# Side-chain preferences of a minibinder against an HflD homolog

The target is the high frequency lysogenization protein HflD homolog from Shewanella amazonensis, or possibly one domain of it.

Target sequence: MSQMQARTMAFAGILQALAQVQYIARHGDSDTDAMAASFNTIMVTNPEQPEDVYADKDQLRVGYKWILNQLGDGESKDVEMTRYLVGLLALERKLSRSNAALGMLSERINQIHRQLNHFAITDEQVIANLASIYSDIISNLGPKLQITGNPNVLQRPLVQQKIRALLLAAMRSAVLWRQLGGKRRHLVFARKAIVDTAKKNLTL

Starting 82-residue minibinder: GIEELIRILMNFVTKRVAEKDVDDEEIKKEVIEILKKFFKHMNYEFKVEIDRNPEKGMVDVYVYVYKDGKEVGIIIIPFLIV

This is the structural model for those sequences.
Amino acid sequence: MSQMQARTMAFAGILQALAQVQYIARHGDSDTDAMAASFNTIMVTNPEQPEDVYADKDQLRVGYKWILNQLGDGESKDVEMTRYLVGLLALERKLSRSNAALGMLSERINQIHRQLNHFAITDEQVIANLASIYSDIISNLGPKLQITGNPNVLQRPLVQQKIRALLLAAMRSAVLWRQLGGKRRHLVFARKAIVDTAKKNLTL
Amino acid sequence: GIEELIRILMNFVTKRVAEKDVDDEEIKKEVIEILKKFFKHMNYEFKVEIDRNPEKGMVDVYVYVYKDGKEVGIIIIPFLIV
Repeated sequence: MSQMQARTMAFAGILQALAQVQYIARHGDSDTDAMAASFNTIMVTNPEQPEDVYADKDQLRVGYKWILNQLGDGESKDVEMTRYLVGLLALERKLSRSNAALGMLSERINQIHRQLNHFAITDEQVIANLASIYSDIISNLGPKLQITGNPNVLQRPLVQQKIRALLLAAMRSAVLWRQLGGKRRHLVFARKAIVDTAKKNLTL
Repeated sequence: GIEELIRILMNFVTKRVAEKDVDDEEIKKEVIEILKKFFKHMNYEFKVEIDRNPEKGMVDVYVYVYKDGKEVGIIIIPFLIV
């Protein structure tokens, strides 16, 4: 897999997780398979190759479709998704410069590995722990994200936990994207190359 | 239409409530101005409240719509702060 293909795959992973945040915030419903796909990326901390992070290729296709929507030639780009992405990338930049935060993150992820001996990745206890990692380590690194949706849905504690856990998964993919040479300027000045790569992956 | 108004209000409020050292009374006035322009000639009056609840992680913007002194509608713009 070329570096451009791997970089675009990591970007698809970001959008696939953020799409779930948007959907859950609006509807309260969650897709267990989609959440598992995103949460499992968090647990792959030392991949031999970038594609090892993304085991569920069907769920990743959702991310590639979002790349076409957000970076393609169409006129109906989702402003809310752009806002979440920009805010997430700002937090990732802060994370990348904090060895203390990276170290705490690594220790907390190791604790999740032990929890998984007794629970599935989408069990509420695991979701709560993933959500607390986001709150304790990521949320305070910079300006907080503002998630909007249905007022009655957003106030539910489990909905808030799923959103925070999915933002942690989006952060995991954002870290990988930057490590593979991803830059915010590419989303402005190099859209065609990213879109063409996403189209190739959707046809495979 | 109403859906477009909601999108305009959502985009505006999202940017303004996130600003450091923001004056909520200024945000309320600005929201009222947007509403008055959108409903020009329809003789509605508006009241805006901003409820910041850090314990729940929520900020809610309420828009109360009045006609002839009676409340005829409410728009709620919720934010989960993460």

The site centres on a target loop, K144 to N150, and neighbouring helical residues such as R83, P151 and L154. The binder's third strand runs along this loop, with backbone hydrogen bonds joining binder L80 to target I147 and the binder's terminal V82 to target L145. The binder's first helix meets target R83 and T148.

All structures here are predictions, and every statement about binding is computed from them rather than measured. Each mutant is compared with the reference, the best design up to that point.

## The third strand

The first mutant, F79I, leaves computed binding about level. Phenylalanine lies against target Q146 and T148, whereas isoleucine reaches only Q146. Binder T14 and A18 gain contacts with the target loop, but binder M10 and P78 lose theirs with T148, and binder I81 parts from Q146. These gains and losses may cancel.

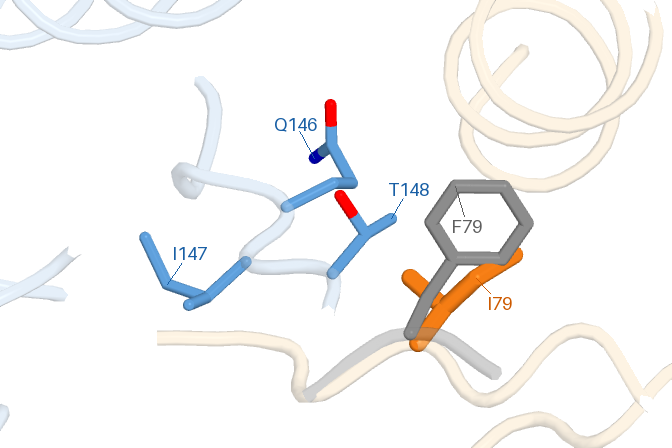
F79I beside target Q146, I147 and T148, with the old side chain in gray, the new one in orange and target residues in blue. Dashes in these pictures mark polar contacts in a single prediction; the text follows the consensus of the predictions, so the two can differ.

With F79V, computed binding goes up, and this mutant becomes the reference. Valine also touches only target Q146, and binder T14 and A18 again reach the loop. This time, however, the binder's M10 packing and P78 backbone hydrogen bond to target T148 survive, and T14 trades packing against target R83 for a hydrogen bond. Valine, one carbon smaller than isoleucine, may let the helix approach without disturbing its neighbours.

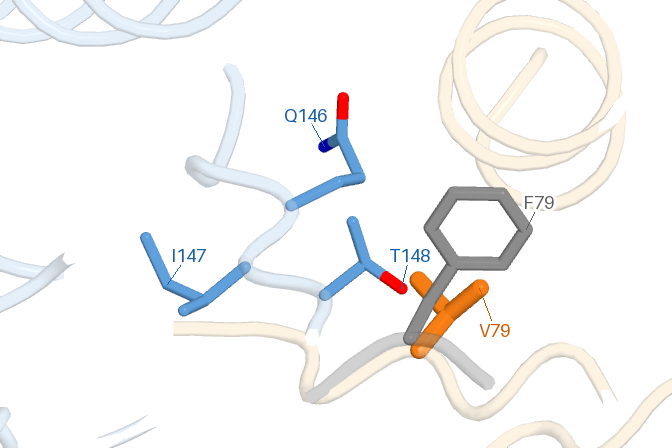
F79V with target Q146, I147 and T148.

I76L sends computed binding down. Both isomers rest against target P151, and binder L80 even gains packing with target I147, so the contacts do not explain the decline. Isoleucine's general preference for strands could contribute.

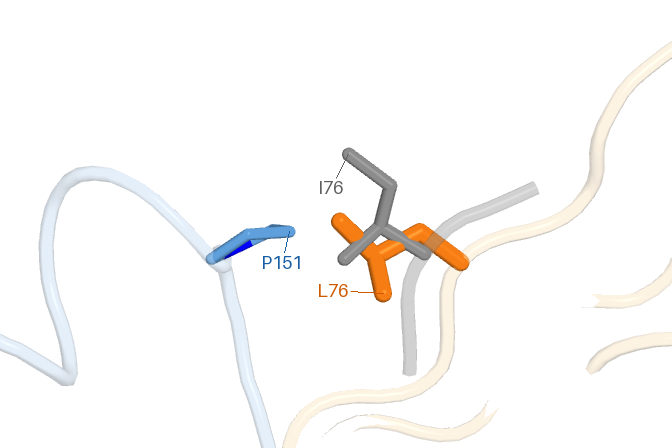
I76L next to target P151.

After I81Y, computed binding is essentially unchanged. Tyrosine keeps the contact with target K144, adds one with Q146 and forms a backbone hydrogen bond to target R164. Binder L80 meanwhile loses target I163, which may offset the additions.

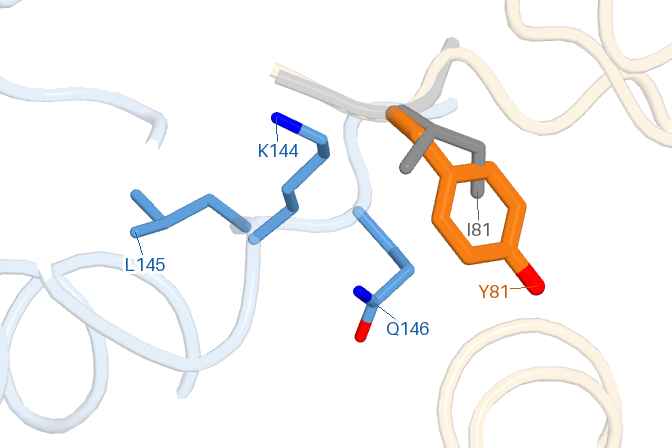
I81Y alongside target K144, L145 and Q146.

The P78K mutant shows little movement in computed binding. Proline contacts target G149, P151 and L154 and has a backbone hydrogen bond to T148; lysine retains only P151 and adds target Q155. New contacts from binder K56 and M58, to target R164 and Q160 respectively, perhaps compensate.

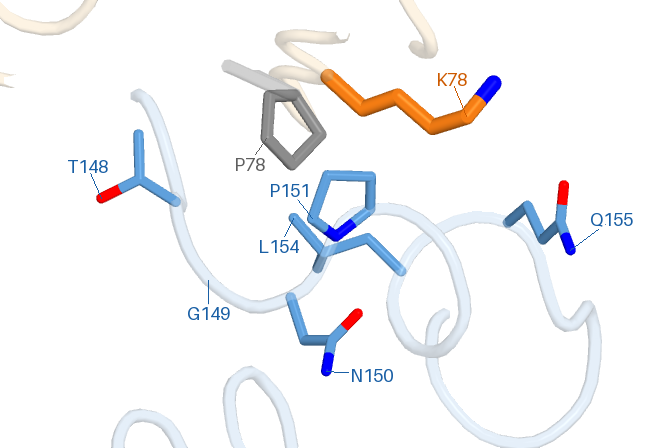
P78K among target T148, G149, N150, P151, L154 and Q155.

I81N holds computed binding roughly steady. Asparagine exchanges packing against target K144 for a hydrogen bond to Q146, while binder M58 and L80 lose touch with target L154 and I163 respectively. Position 81 thus appears to tolerate a polar side chain, though the reference still carries F79V alone.

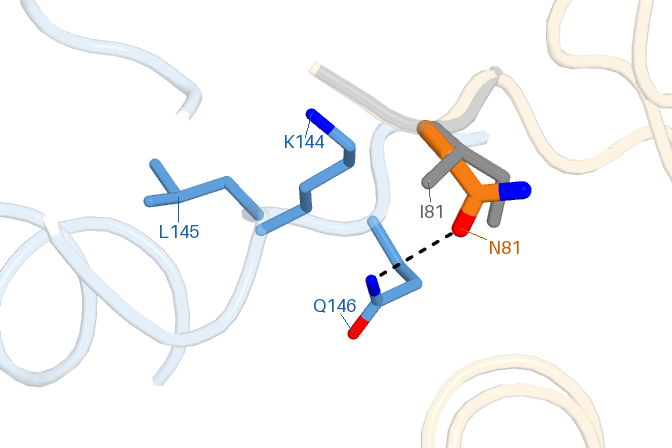
I81N with target K144, L145 and Q146.

## The first helix and the strands

With T14K, computed binding goes down. Threonine hydrogen-bonds to target R83 and touches T148. Lysine lies against both, but replaces the hydrogen bond with a positive charge close to the arginine's own. Repulsion is a plausible cause, although binder P78 also loses its backbone hydrogen bond to T148.

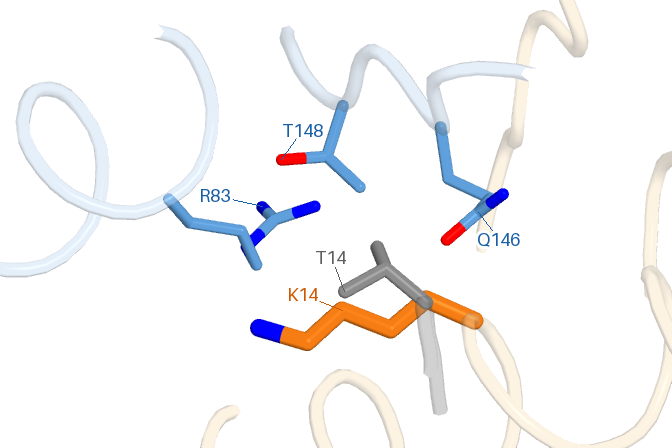
T14K near target R83, Q146 and T148.

L80V brings computed binding down sharply. Leucine sits against target L154, Q160 and I163; the shorter valine keeps the backbone pairing with target I147 but no longer reaches I163. Binder T14 also loses its hydrogen bond to target R83. Poorer filling of this largely hydrophobic patch probably matters, yet the I163 contact alone cannot account for the drop, since I81Y and I81N lose it without penalty.

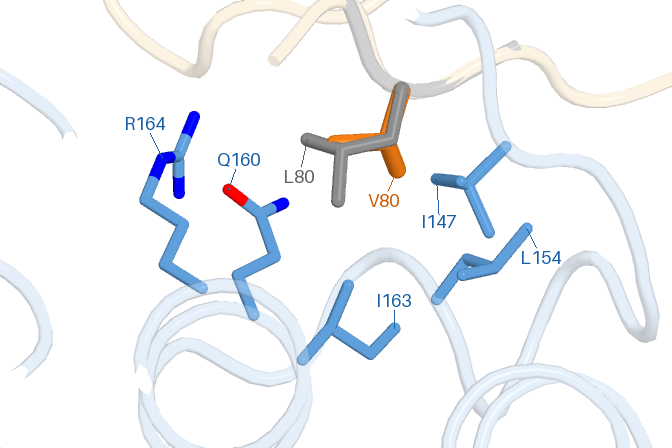
L80V with target I147, L154, Q160, I163 and R164.

The second-strand change V65I makes no appreciable difference to computed binding. Neither residue has a stable contact with the target. Binder M10 leaves target T148 and binder T14 loses its hydrogen bond to target R83, apparently at little cost.

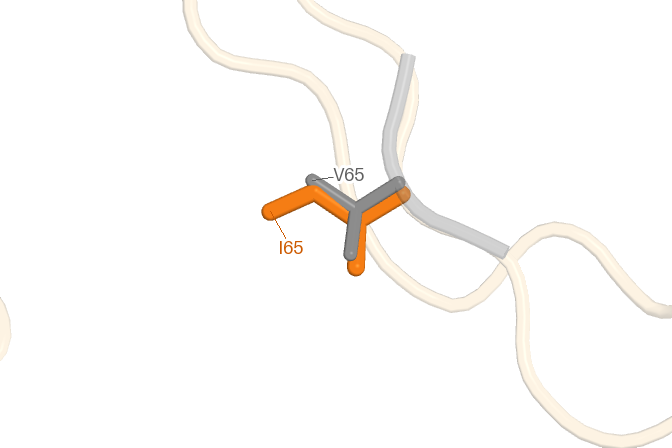
V65I, with no target residue near enough to be drawn.

## Along the target loop and away from it

For I81Q, computed binding goes up slightly, and the change joins F79V in the reference. Glutamine gives up target K144 but both hydrogen-bonds to and lies against target Q146, while binder T14 adds packing with target R83 and Q146. Tyrosine offers Q146 only packing and asparagine only a hydrogen bond, so the small gain may come from an amide long enough to do both.

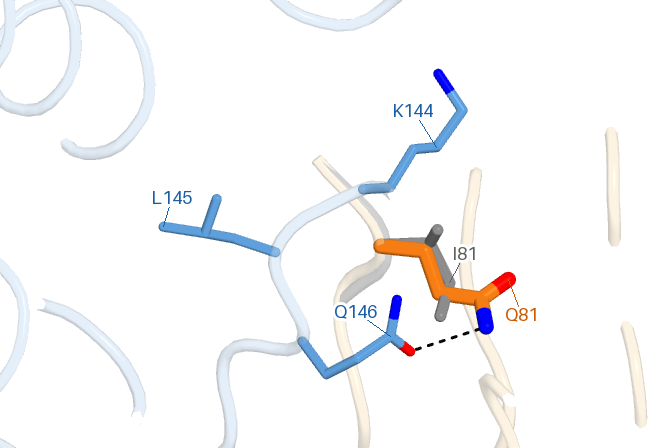
I81Q beside target K144, L145 and Q146.

A18L, in the first helix, takes computed binding far down. Leucine touches target Q146 just as alanine does, and the only contact lost is between binder L80 and target I163. A reasonable inference is that the space between helix and target loop fits a methyl group, and that more bulk disturbs the binder's seating.

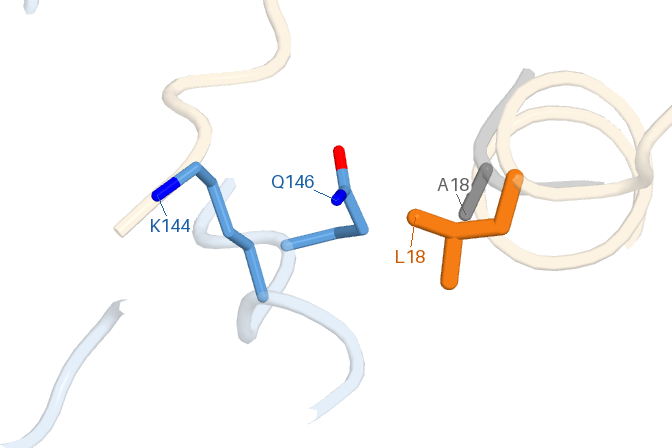
A18L with target K144 and Q146.

When the change is V79S, computed binding goes down. Serine stays against target Q146 and adds a hydrogen bond to it, and binder K56 gains hydrogen bonds to target Q155 and Q160. Along the strand, however, binder I76 loses target P151, and binder P78 loses target T148 and L154. Valine's branched, nonpolar side chain may support the strand in a way that extra polar contacts cannot replace.

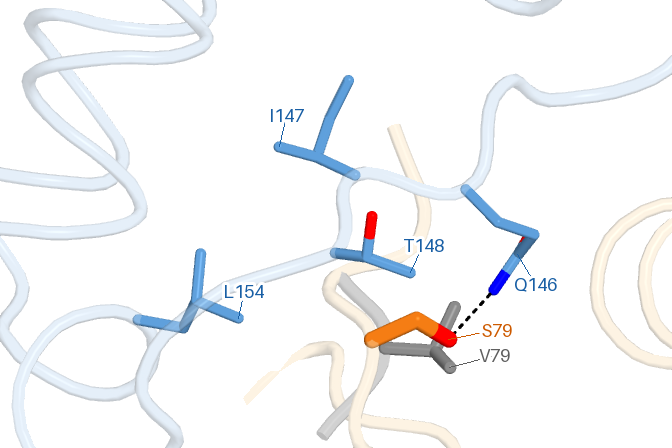
V79S among target Q146, I147, T148 and L154.

N43P leaves computed binding about where it stands. This binder loop position makes no lasting contact with the target as either asparagine or proline, and contacts elsewhere are unaltered. The change is not kept.

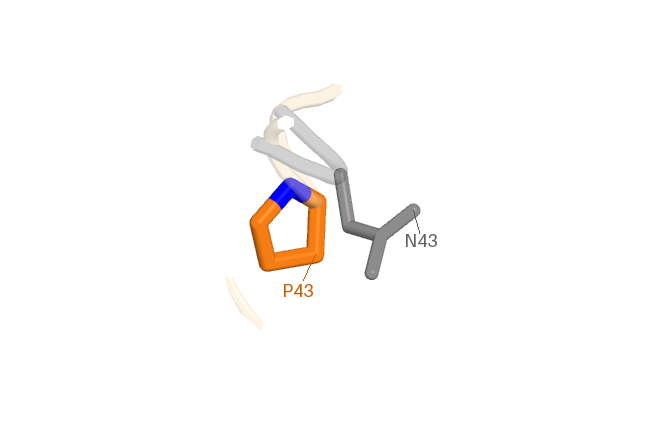
N43P, with the old binder overlaid on the new pose and no target residue close enough to show.

## The binder's C-terminal end

In the L80S mutant, computed binding goes down. Serine preserves the backbone pairing with target I147 and the contact with L154, but loses target Q160 and I163. As with valine, this suggests that the position needs leucine's nonpolar reach as well as its backbone. The contacts do not establish why serine costs less than valine, though a new hydrogen bond from binder N11 to target R83 might help.

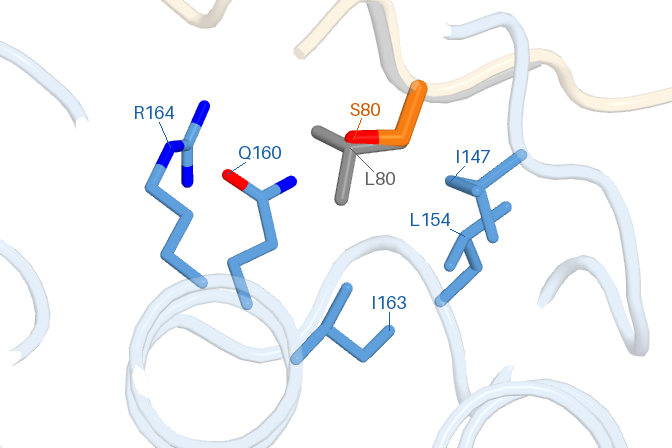
L80S alongside target I147, L154, Q160, I163 and R164.

V82K drives computed binding steeply down. Valine nestles among target L145, I147, R164 and L167, with backbone hydrogen bonds to target Y134, S139 and L145. The lysine mutant cannot be placed reliably on the target, so its contacts are unknown. A long, charged side chain presumably fits poorly in this mostly hydrophobic pocket.

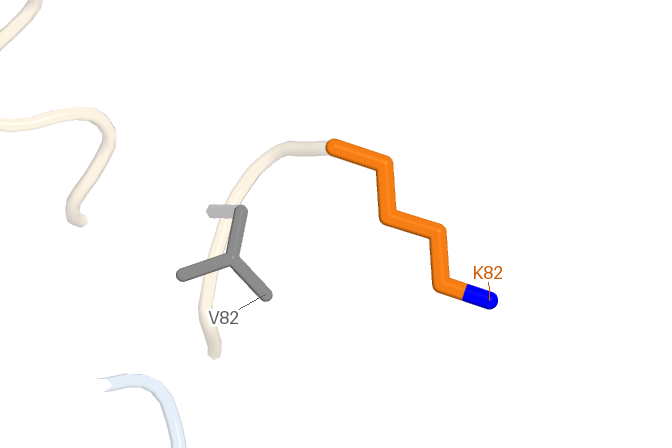
V82K, with the old binder superimposed on the new pose and no target residue within drawing range.

## The face of the first helix

With A18M, computed binding goes down by a wide margin. Methionine still meets target Q146, but binder T14 stops packing against target R83 and Q146, and binder M58 loses target L154. New hydrogen bonds from binder N11 to R83 do not make up the difference. That flexible methionine fares as poorly as branched leucine points to size as the problem.

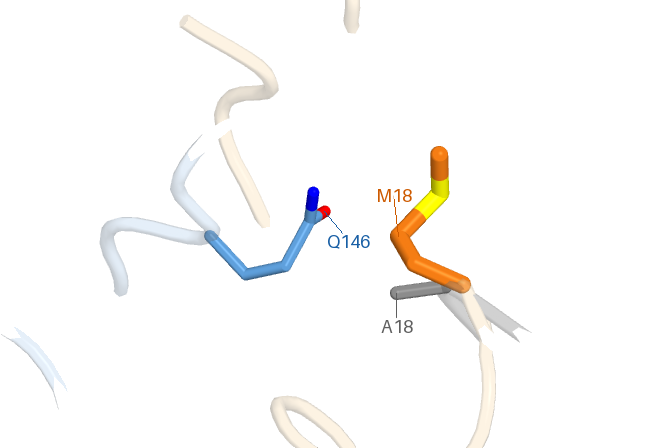
A18M next to target Q146.

T14A sends computed binding up substantially, making this mutant the reference. Threonine hydrogen-bonds to target R83 and lies against R83, Q146 and T148, whereas alanine hardly grazes them. Binder N11 now hydrogen-bonds to R83 instead. The gain comes even though binder P78 loses its backbone hydrogen bond to target T148 and binder R7 approaches the like-charged target R26. Contacts alone therefore explain little. Alanine favours helices more than threonine does and may also relieve crowding, without bringing lysine's charge near R83.

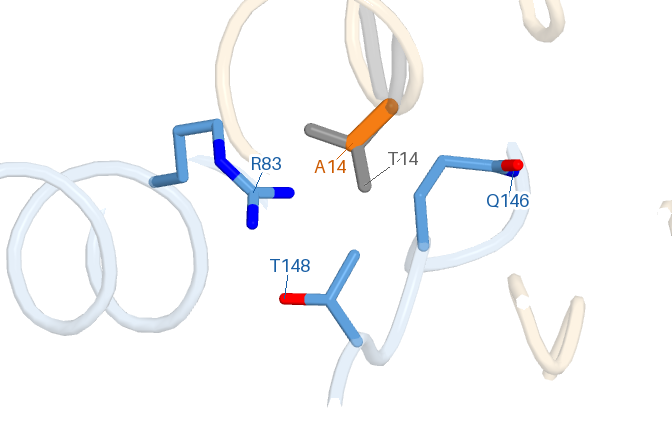
T14A with target R83, Q146 and T148.

## The interface as a whole

The best design overall carries T14A, F79V and I81Q. Its computed binding is far above that of the start, and its interface is predicted with confidence.

Final sequence: GIEELIRILMNFVAKRVAEKDVDDEEIKKEVIEILKKFFKHMNYEFKVEIDRNPEKGMVDVYVYVYKDGKEVGIIIIPVLQV

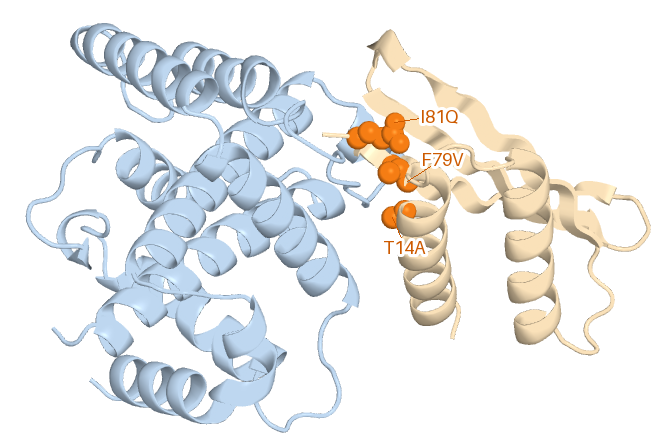
The final complex, with the target in pale blue, the binder in pale orange and side chains that differ from the start as orange spheres.

The predictions favor a binder whose last strand and terminus pair with the backbone of target L145 and I147, supported by two hydrophobic side chains. Leucine at binder position 80 spans target L154, Q160 and I163, and valine at 82 occupies the pocket beside target L167. Nearby in the binder, they favor compact valine at 79, isoleucine over leucine at 76 and, slightly, glutamine at 81 for its fit to target Q146. Binder position 78 tolerates lysine, and the changes at 43 and 65, away from the target, matter little.

On the binder's first helix, the predictions favor alanine at both 14 and 18, with binder M10 resting on target T148 and G149 and binder N11 meeting target V79 and R83. They argue against bulk at binder position 18, lysine at 14 or 82, serine at 79, and shortening the leucine at 80.